Client: The site has an exposed tyrosine, offering both a ring and a hydroxyl. What surrounds it?

Consultant: Small, polar and charged residues of a helix-turn-helix DNA binding domain protein from an unclassified Caudoviricetes virus. All structures and outcomes here are computed, so experiments might disagree.

Client: The target is: MKATLNGVEVEGTPEELATLIRTYSEPTAPQSVSSRLTPKQAEVYHALQQFSNGAHYSLVAEATGLEAGVVNSRLNDIVKSYSDKLIQRIGSGVFKVVG

My starting 89-residue minibinder is: STLPERLARNKKRVTAAALRLERYIAKAKTIKSKKKKIALIEKGIALVERAIKRLAKFPDSEDRNAHIKGGYNEQEYAREEIAKIKAAN

The two are predicted to dock like this:
Amino acid sequence: MKATLNGVEVEGTPEELATLIRTYSEPTAPQSVSSRLTPKQAEVYHALQQFSNGAHYSLVAEATGLEAGVVNSRLNDIVKSYSDKLIQRIGSGVFKVVG
Amino acid sequence: STLPERLARNKKRVTAAALRLERYIAKAKTIKSKKKKIALIEKGIALVERAIKRLAKFPDSEDRNAHIKGGYNEQEYAREEIAKIKAAN
């Protein structure tokens, strides 16, 4: 099982990954960012945030259980609503949280 | 097939067309001819447009609208790429 967590590609047993997930499972974007976003926007923002080098919206869809088209739409809404200050599109269908 | 099943298929068709457009943009980077680069990306834009038009015939719903908007956003990015290719002269 492979993932990129906080800029590090990780691969391991379920037990090893469970330990890593517990370390990274705190549900925290800063409160001020969460309060600026609608609940639907916050869901995709926080999921994208777990990919330190960004992700294609299809990966975010897998992480959230949402349909890929919905995630694509919501991520683009955030890009435009905040003039690239919260999320940037860094490639074709690829998004990254700023900072 | 039922209306919900047709809607689901047509939502997936928009996503599939968008992914195809993304592949065409990537492929265009390996093409030398400026005109051929643009033609390939325009082909992808047309695929997304056709999928959007099919989906737009379904009753107005939040899910339908989100997929249509996602398709338009993909086309917008693609047109920006075309503009960059044209400016490279």

Consultant: That tyrosine is the target's Tyr57. The binder approaches mainly with helix 3, including positions 62 to 77, supported by helix 1, including 11 to 22. Each step is compared with the best design so far.

Client: Is the binder's histidine 67 to asparagine worth synthesizing for tighter binding?

Consultant: No, it is predicted to bind worse. His67 rests against the target's Glu67 and Gly69, which the smaller asparagine hardly reaches.

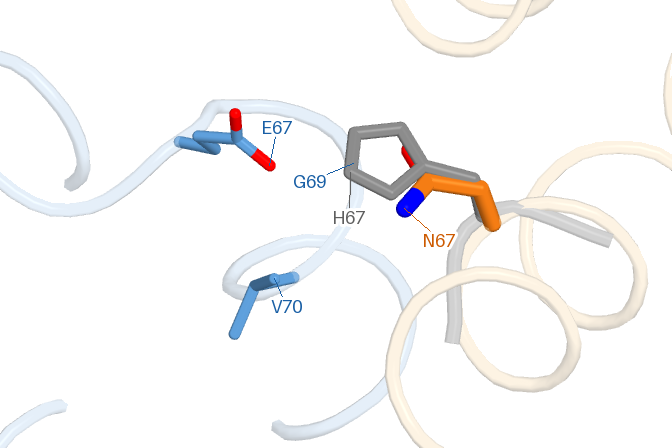
Histidine 67 to asparagine near target Glu67 and Gly69, with the old side chain gray, the new orange and target residues blue. Each close-up shows one of several predicted models, with close polar atoms joined by dashes; some don't hold up in repeat predictions, and the text doesn't count them.

Client: Should alanine 66 to asparagine with glutamate 74 to phenylalanine go into affinity maturation?

Consultant: No, they seem to undermine predicted binding badly, leaving no reliable pose. Ala66 normally touches target Val70, and Glu74 hydrogen-bonds to target Tyr57 and Asn72, which phenylalanine's ring cannot do. Either mutation could be responsible.

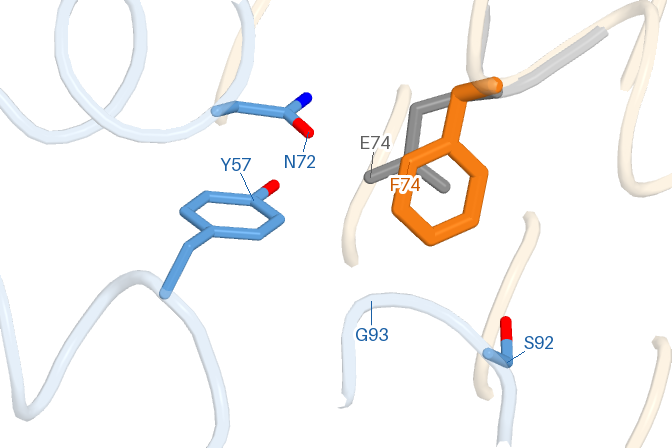
Glutamate 74 to phenylalanine, overlaid on the earlier pose near target Tyr57 and Asn72.

Client: Do lysine 69 to arginine and glutamate 74 to proline make a weaker binder?

Consultant: Yes, far weaker in prediction, with uncertain placement. Arginine could preserve Lys69's salt bridge to target Asp77, so I suspect proline, which removes Glu74's hydrogen bonds and tends to break helices.

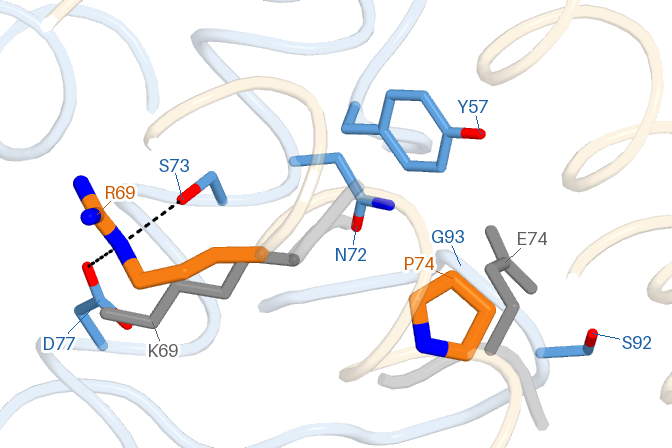
Lysine 69 to arginine and glutamate 74 to proline near target Tyr57, Asn72 and Asp77.

Client: Tell me what threonine 15 to serine with glutamate 22 to histidine does to affinity.

Consultant: It lowers predicted affinity sharply, and no dependable pose emerges. Thr15 only grazes the target, whereas Glu22 hydrogen-bonds to target His56, making its loss the likelier cause.

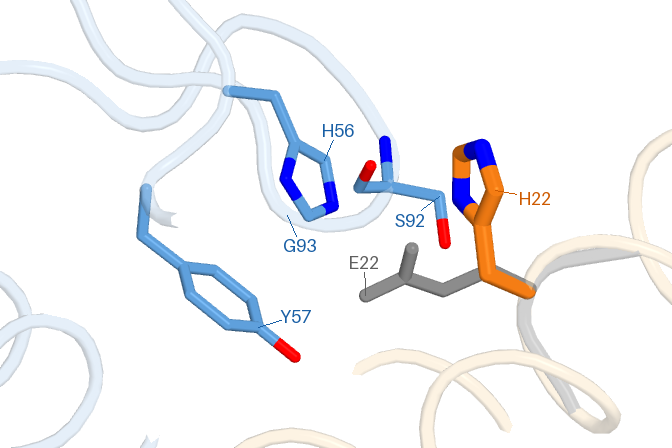
Glutamate 22 to histidine, overlaid on the earlier pose near target His56 and Ser92.

Client: Any penalty from alanine 66 to serine with glutamate 74 to lysine?

Consultant: Yes, a large predicted one. The binder docks differently, with Ser66 at target Asn6 and Lys74 at target Leu20 and Thr23. Reversing the charge at 74 may disfavor the original site.

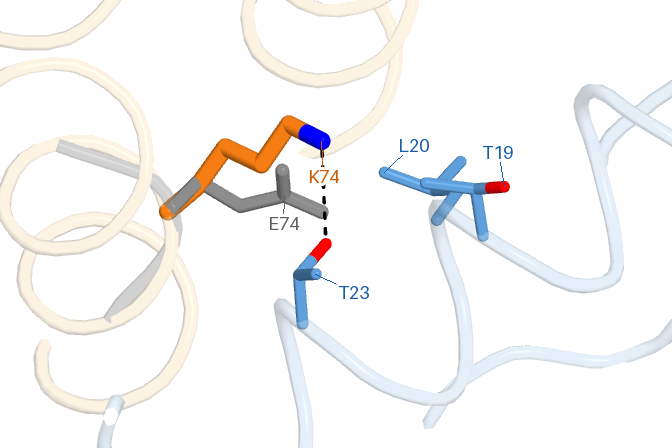
Glutamate 74 to lysine near target Leu20 and Thr23, with the old binder overlaid on the new pose.

Client: Is asparagine 73 to aspartate expected to keep, gain or lose binding?

Consultant: It is likely to gain. The hydrogen bond to target Lys80 becomes a salt bridge, and binder Lys69 gains a hydrogen bond to target Ser73's backbone. These plausibly outweigh a lost backbone bond with target Arg89. This becomes the best design so far.

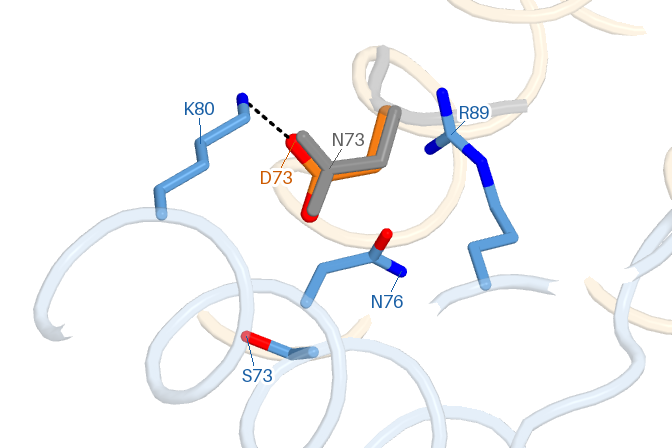
Asparagine 73 to aspartate near target Asn76, Lys80 and Arg89.

Client: Is glutamate 62 to aspartate with glutamate 74 to histidine worth making?

Consultant: No, predicted binding is much worse. The shorter Asp62 loses the salt bridge to target Lys40. His74 still hydrogen-bonds to target Tyr57 and Asn72, but binder Glu22 loses its bond to that tyrosine.

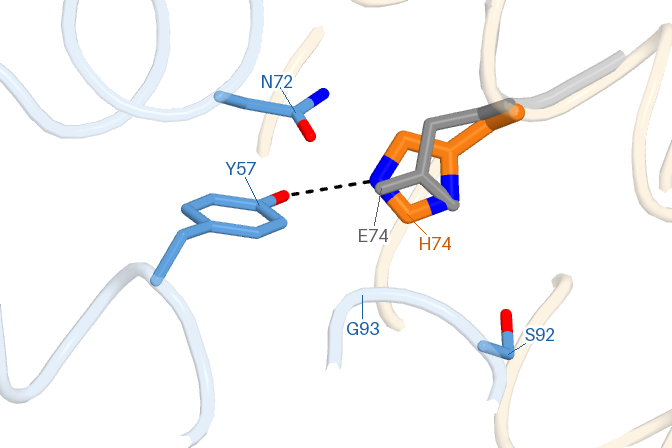
Glutamate 74 to histidine near target Tyr57 and Asn72.

Client: Should isoleucine 25 to tryptophan with histidine 67 to lysine go forward?

Consultant: No, predicted binding suffers heavily, without a trustworthy pose. Ile25 only brushes target Ser92, where tryptophan may crowd, while lysine removes the ring lying against target Glu67 and Gly69.

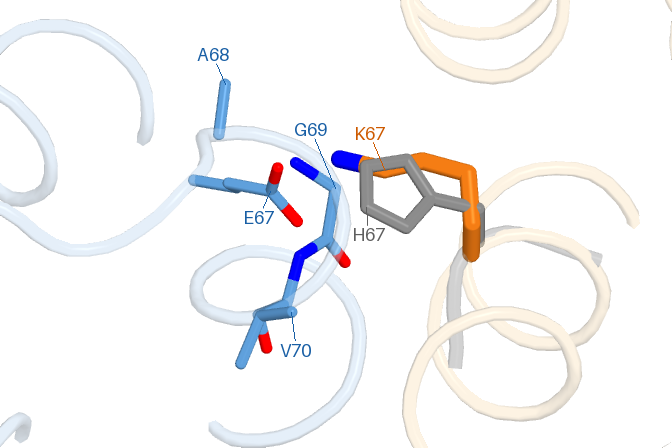
Histidine 67 to lysine, overlaid on the earlier pose near target Glu67 and Gly69.

Client: Do glutamate 22 to tyrosine and glutamate 80 to glutamine weaken the binder?

Consultant: Yes, greatly, in the prediction. Tyr22 lies against target His56, Ser92 and Val94 but loses Glu22's hydrogen bonds, and Gln80 gives up a salt bridge to target Arg89. The added packing apparently cannot compensate.

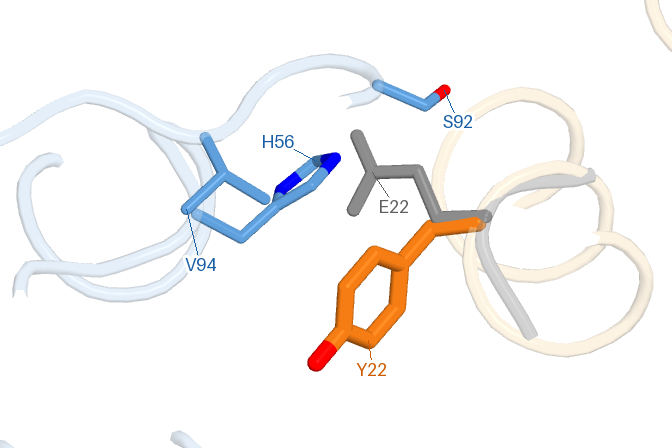
Glutamate 22 to tyrosine near target His56, Ser92 and Val94, with the old binder overlaid on the new pose.

Client: What do leucine 7 to phenylalanine and glycine 70 to phenylalanine do to affinity?

Consultant: They raise predicted affinity. Gly70 offers only a backbone hydrogen bond to target Asn72, whereas Phe70 covers target Tyr57, Gly69 and Asn72. Position 7 makes no lasting target contact either way, so Phe70 is the likelier contributor, though untested alone. Both carry forward.

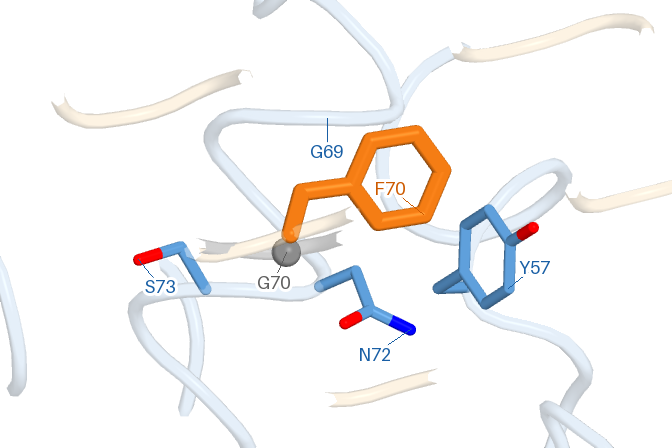
Glycine 70 to phenylalanine near target Tyr57, Gly69 and Asn72.

Client: Any penalty from lysine 11 to arginine with glutamate 80 to histidine?

Consultant: Yes, a predicted penalty. Arg11 keeps the salt bridge to target Glu67, but His80 loses the one to target Arg89, which may explain the decline.

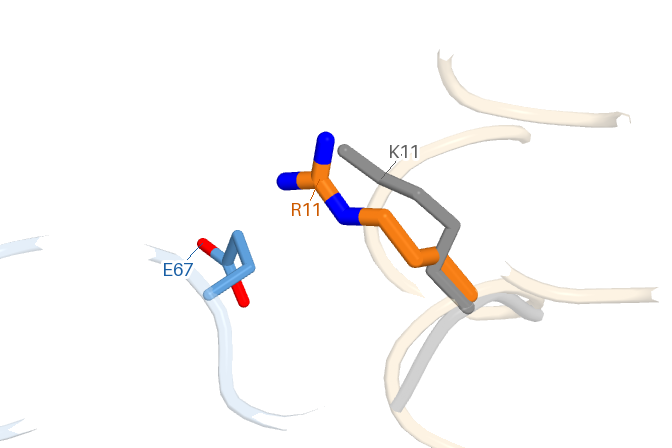
Lysine 11 to arginine beside target Glu67.

Client: Would aspartate 73 to glutamate with glutamate 74 to lysine keep, gain or lose binding?

Consultant: It is expected to lose a great deal, with no convincing pose. The longer Glu73 may fit poorly between target Asn76 and Lys80, and Lys74 cannot accept a hydrogen bond from target Asn72.

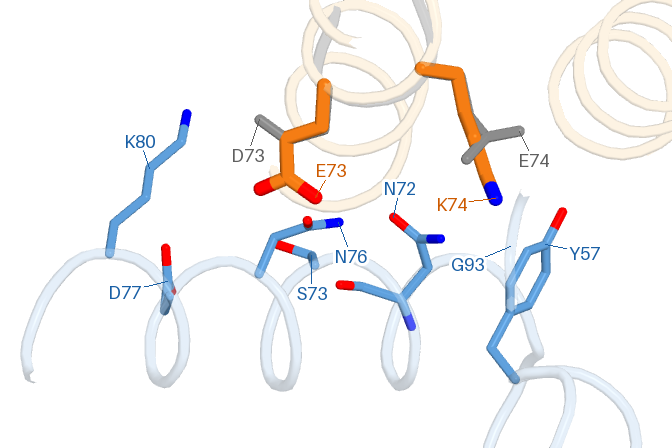
Aspartate 73 to glutamate and glutamate 74 to lysine, overlaid on the earlier pose near target Asn72, Asn76 and Lys80.

Client: Is isoleucine 25 to alanine with glutamate 76 to glutamine worth synthesizing?

Consultant: No, it probably binds far worse. Neutral Gln76 loses the salt bridge to target Lys80. Ala25 no longer reaches target Ser92, and binder Tyr77 also loses its packing there.

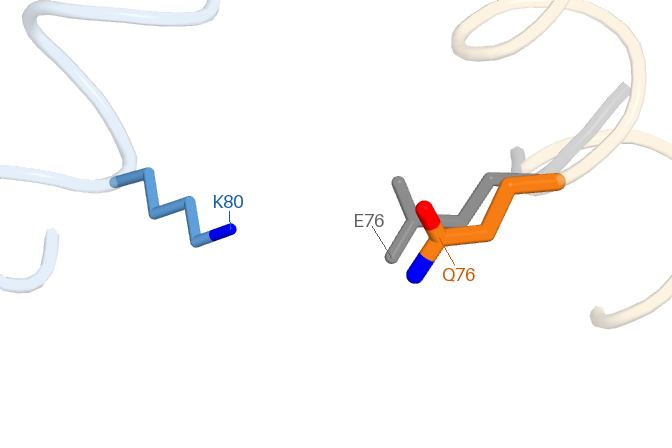
Glutamate 76 to glutamine near target Lys80.

Client: Should aspartate 63 to threonine enter affinity maturation?

Consultant: It is optional, since predicted binding seems unaffected. A like-charge encounter with target Glu67 becomes a hydrogen bond, and the contacts don't explain why that brings no gain. Asp63 stays.

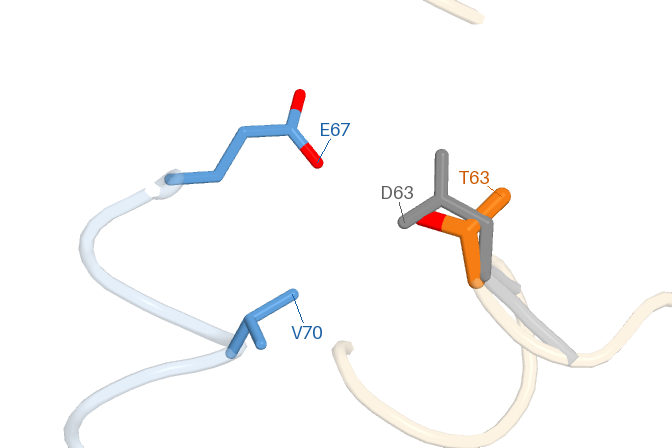
Aspartate 63 to threonine near target Glu67 and Val70.

Client: Do histidine 67 to phenylalanine and aspartate 73 to asparagine make a weaker binder?

Consultant: No, a stronger one is predicted, and both carry forward. Phe67 regains the contact with target Gly69 that His67 loses when Phe70 arrives. Asn73 trades its salt bridge for hydrogen bonds to target Asn72 and Lys80. Since aspartate helps earlier, either the new ring drives this gain or the preference at 73 depends on its neighbors.

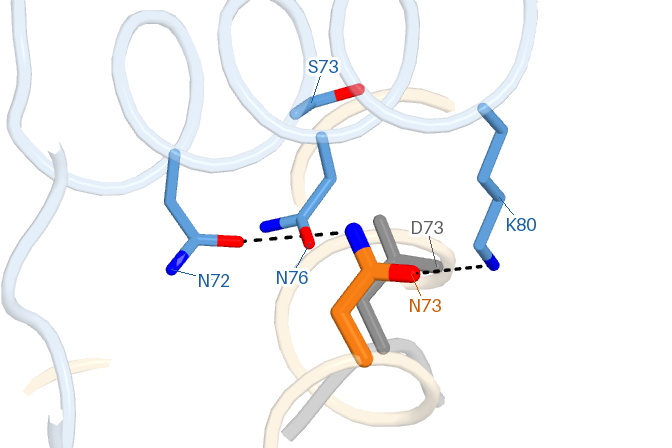
Aspartate 73 to asparagine near target Asn72, Asn76 and Lys80.

Client: Tell me what glutamate 22 to arginine with phenylalanine 67 to serine does to affinity.

Consultant: It lowers predicted affinity steeply, leaving the pose unresolved. Arginine replaces the acid bonding to target His56 and Tyr57, while serine removes the ring over target Glu67 and Gly69.

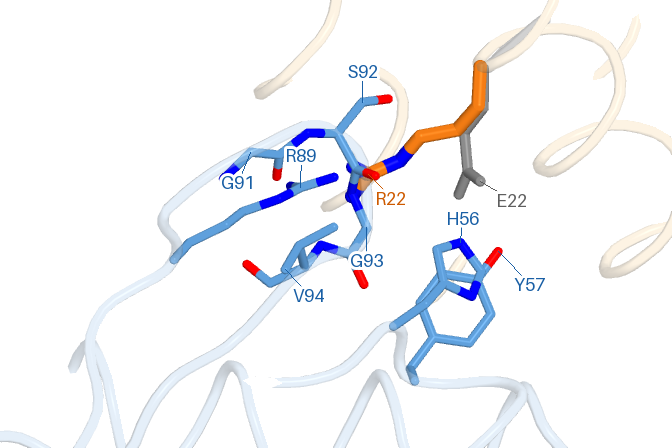
Glutamate 22 to arginine, overlaid on the earlier pose near target His56 and Tyr57.

Client: Any penalty from tyrosine 77 to phenylalanine?

Consultant: None predicted, and no bonus either. The ring still sits on target Arg89, Gly91 and Ser92, so the lost hydrogen bond to that serine's backbone appears dispensable. Tyr77 stays.

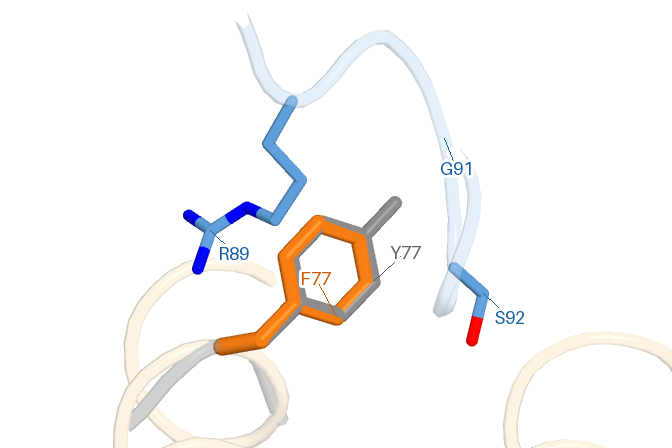
Tyrosine 77 to phenylalanine near target Arg89, Gly91 and Ser92.

Client: Would leucine 19 to phenylalanine with lysine 69 to histidine keep, gain or lose binding?

Consultant: It is likely to keep it. Phe19 turns a glancing contact into packing against target Tyr57 and Ser58, while His69 loses the salt bridge to target Asp77. These may cancel, or both may matter little. Neither is retained.

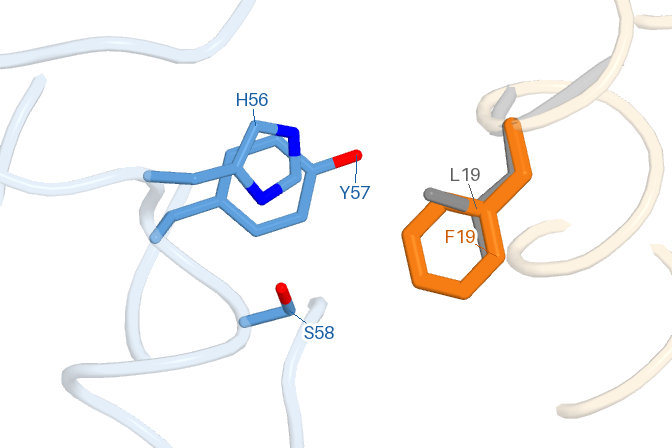
Leucine 19 to phenylalanine near target Tyr57 and Ser58.

Client: Is lysine 69 to arginine worth making alone?

Consultant: Probably not, as predicted binding looks unchanged, and Lys69 stays. Both residues pair with target Asp77, which supports blaming proline for the earlier paired result.

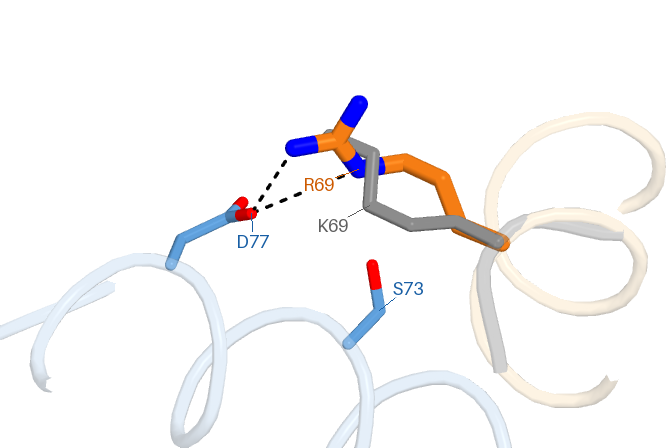
Lysine 69 to arginine near target Ser73 and Asp77.

Client: Which design is best overall?

Consultant: The one with phenylalanine at 7, 67 and 70, and asparagine restored at 73. It has a confidently modelled interface and is predicted to bind far better than the start: STLPERFARNKKRVTAAALRLERYIAKAKTIKSKKKKIALIEKGIALVERAIKRLAKFPDSEDRNAFIKFGYNEQEYAREEIAKIKAAN

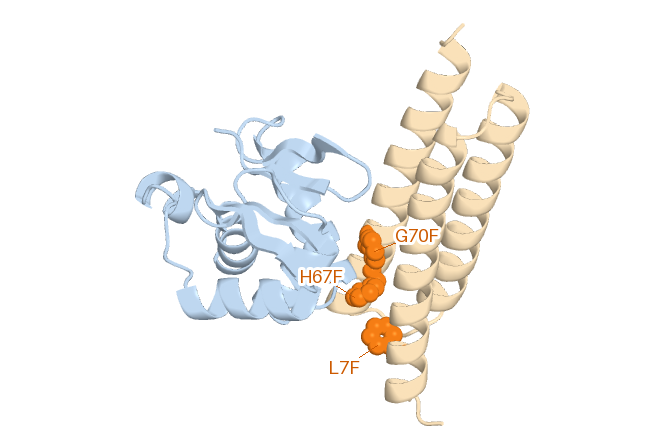
The final complex, target pale blue and binder pale orange, with side chains differing from the start as orange spheres.

Client: What does this target want from a binder?

Consultant: The predictions favor aromatic rings at binder positions 67 and 70, covering the target around Gly69 and Tyr57, and at 77 against target Arg89 to Ser92. They favor glutamates at 22 and 74 for hydrogen bonds around target His56, Tyr57 and Asn72, and asparagine or aspartate at 73. Around these, binder Glu62 and Glu76 pair with target lysines, and binder Lys11 and a basic residue at 69 with target acids.

They argue against a small polar residue at 67, and against replacing the glutamates at 22, 62, 74, 76 or 80, although each of those glutamates changes only alongside another mutation, so its individual importance is inferred.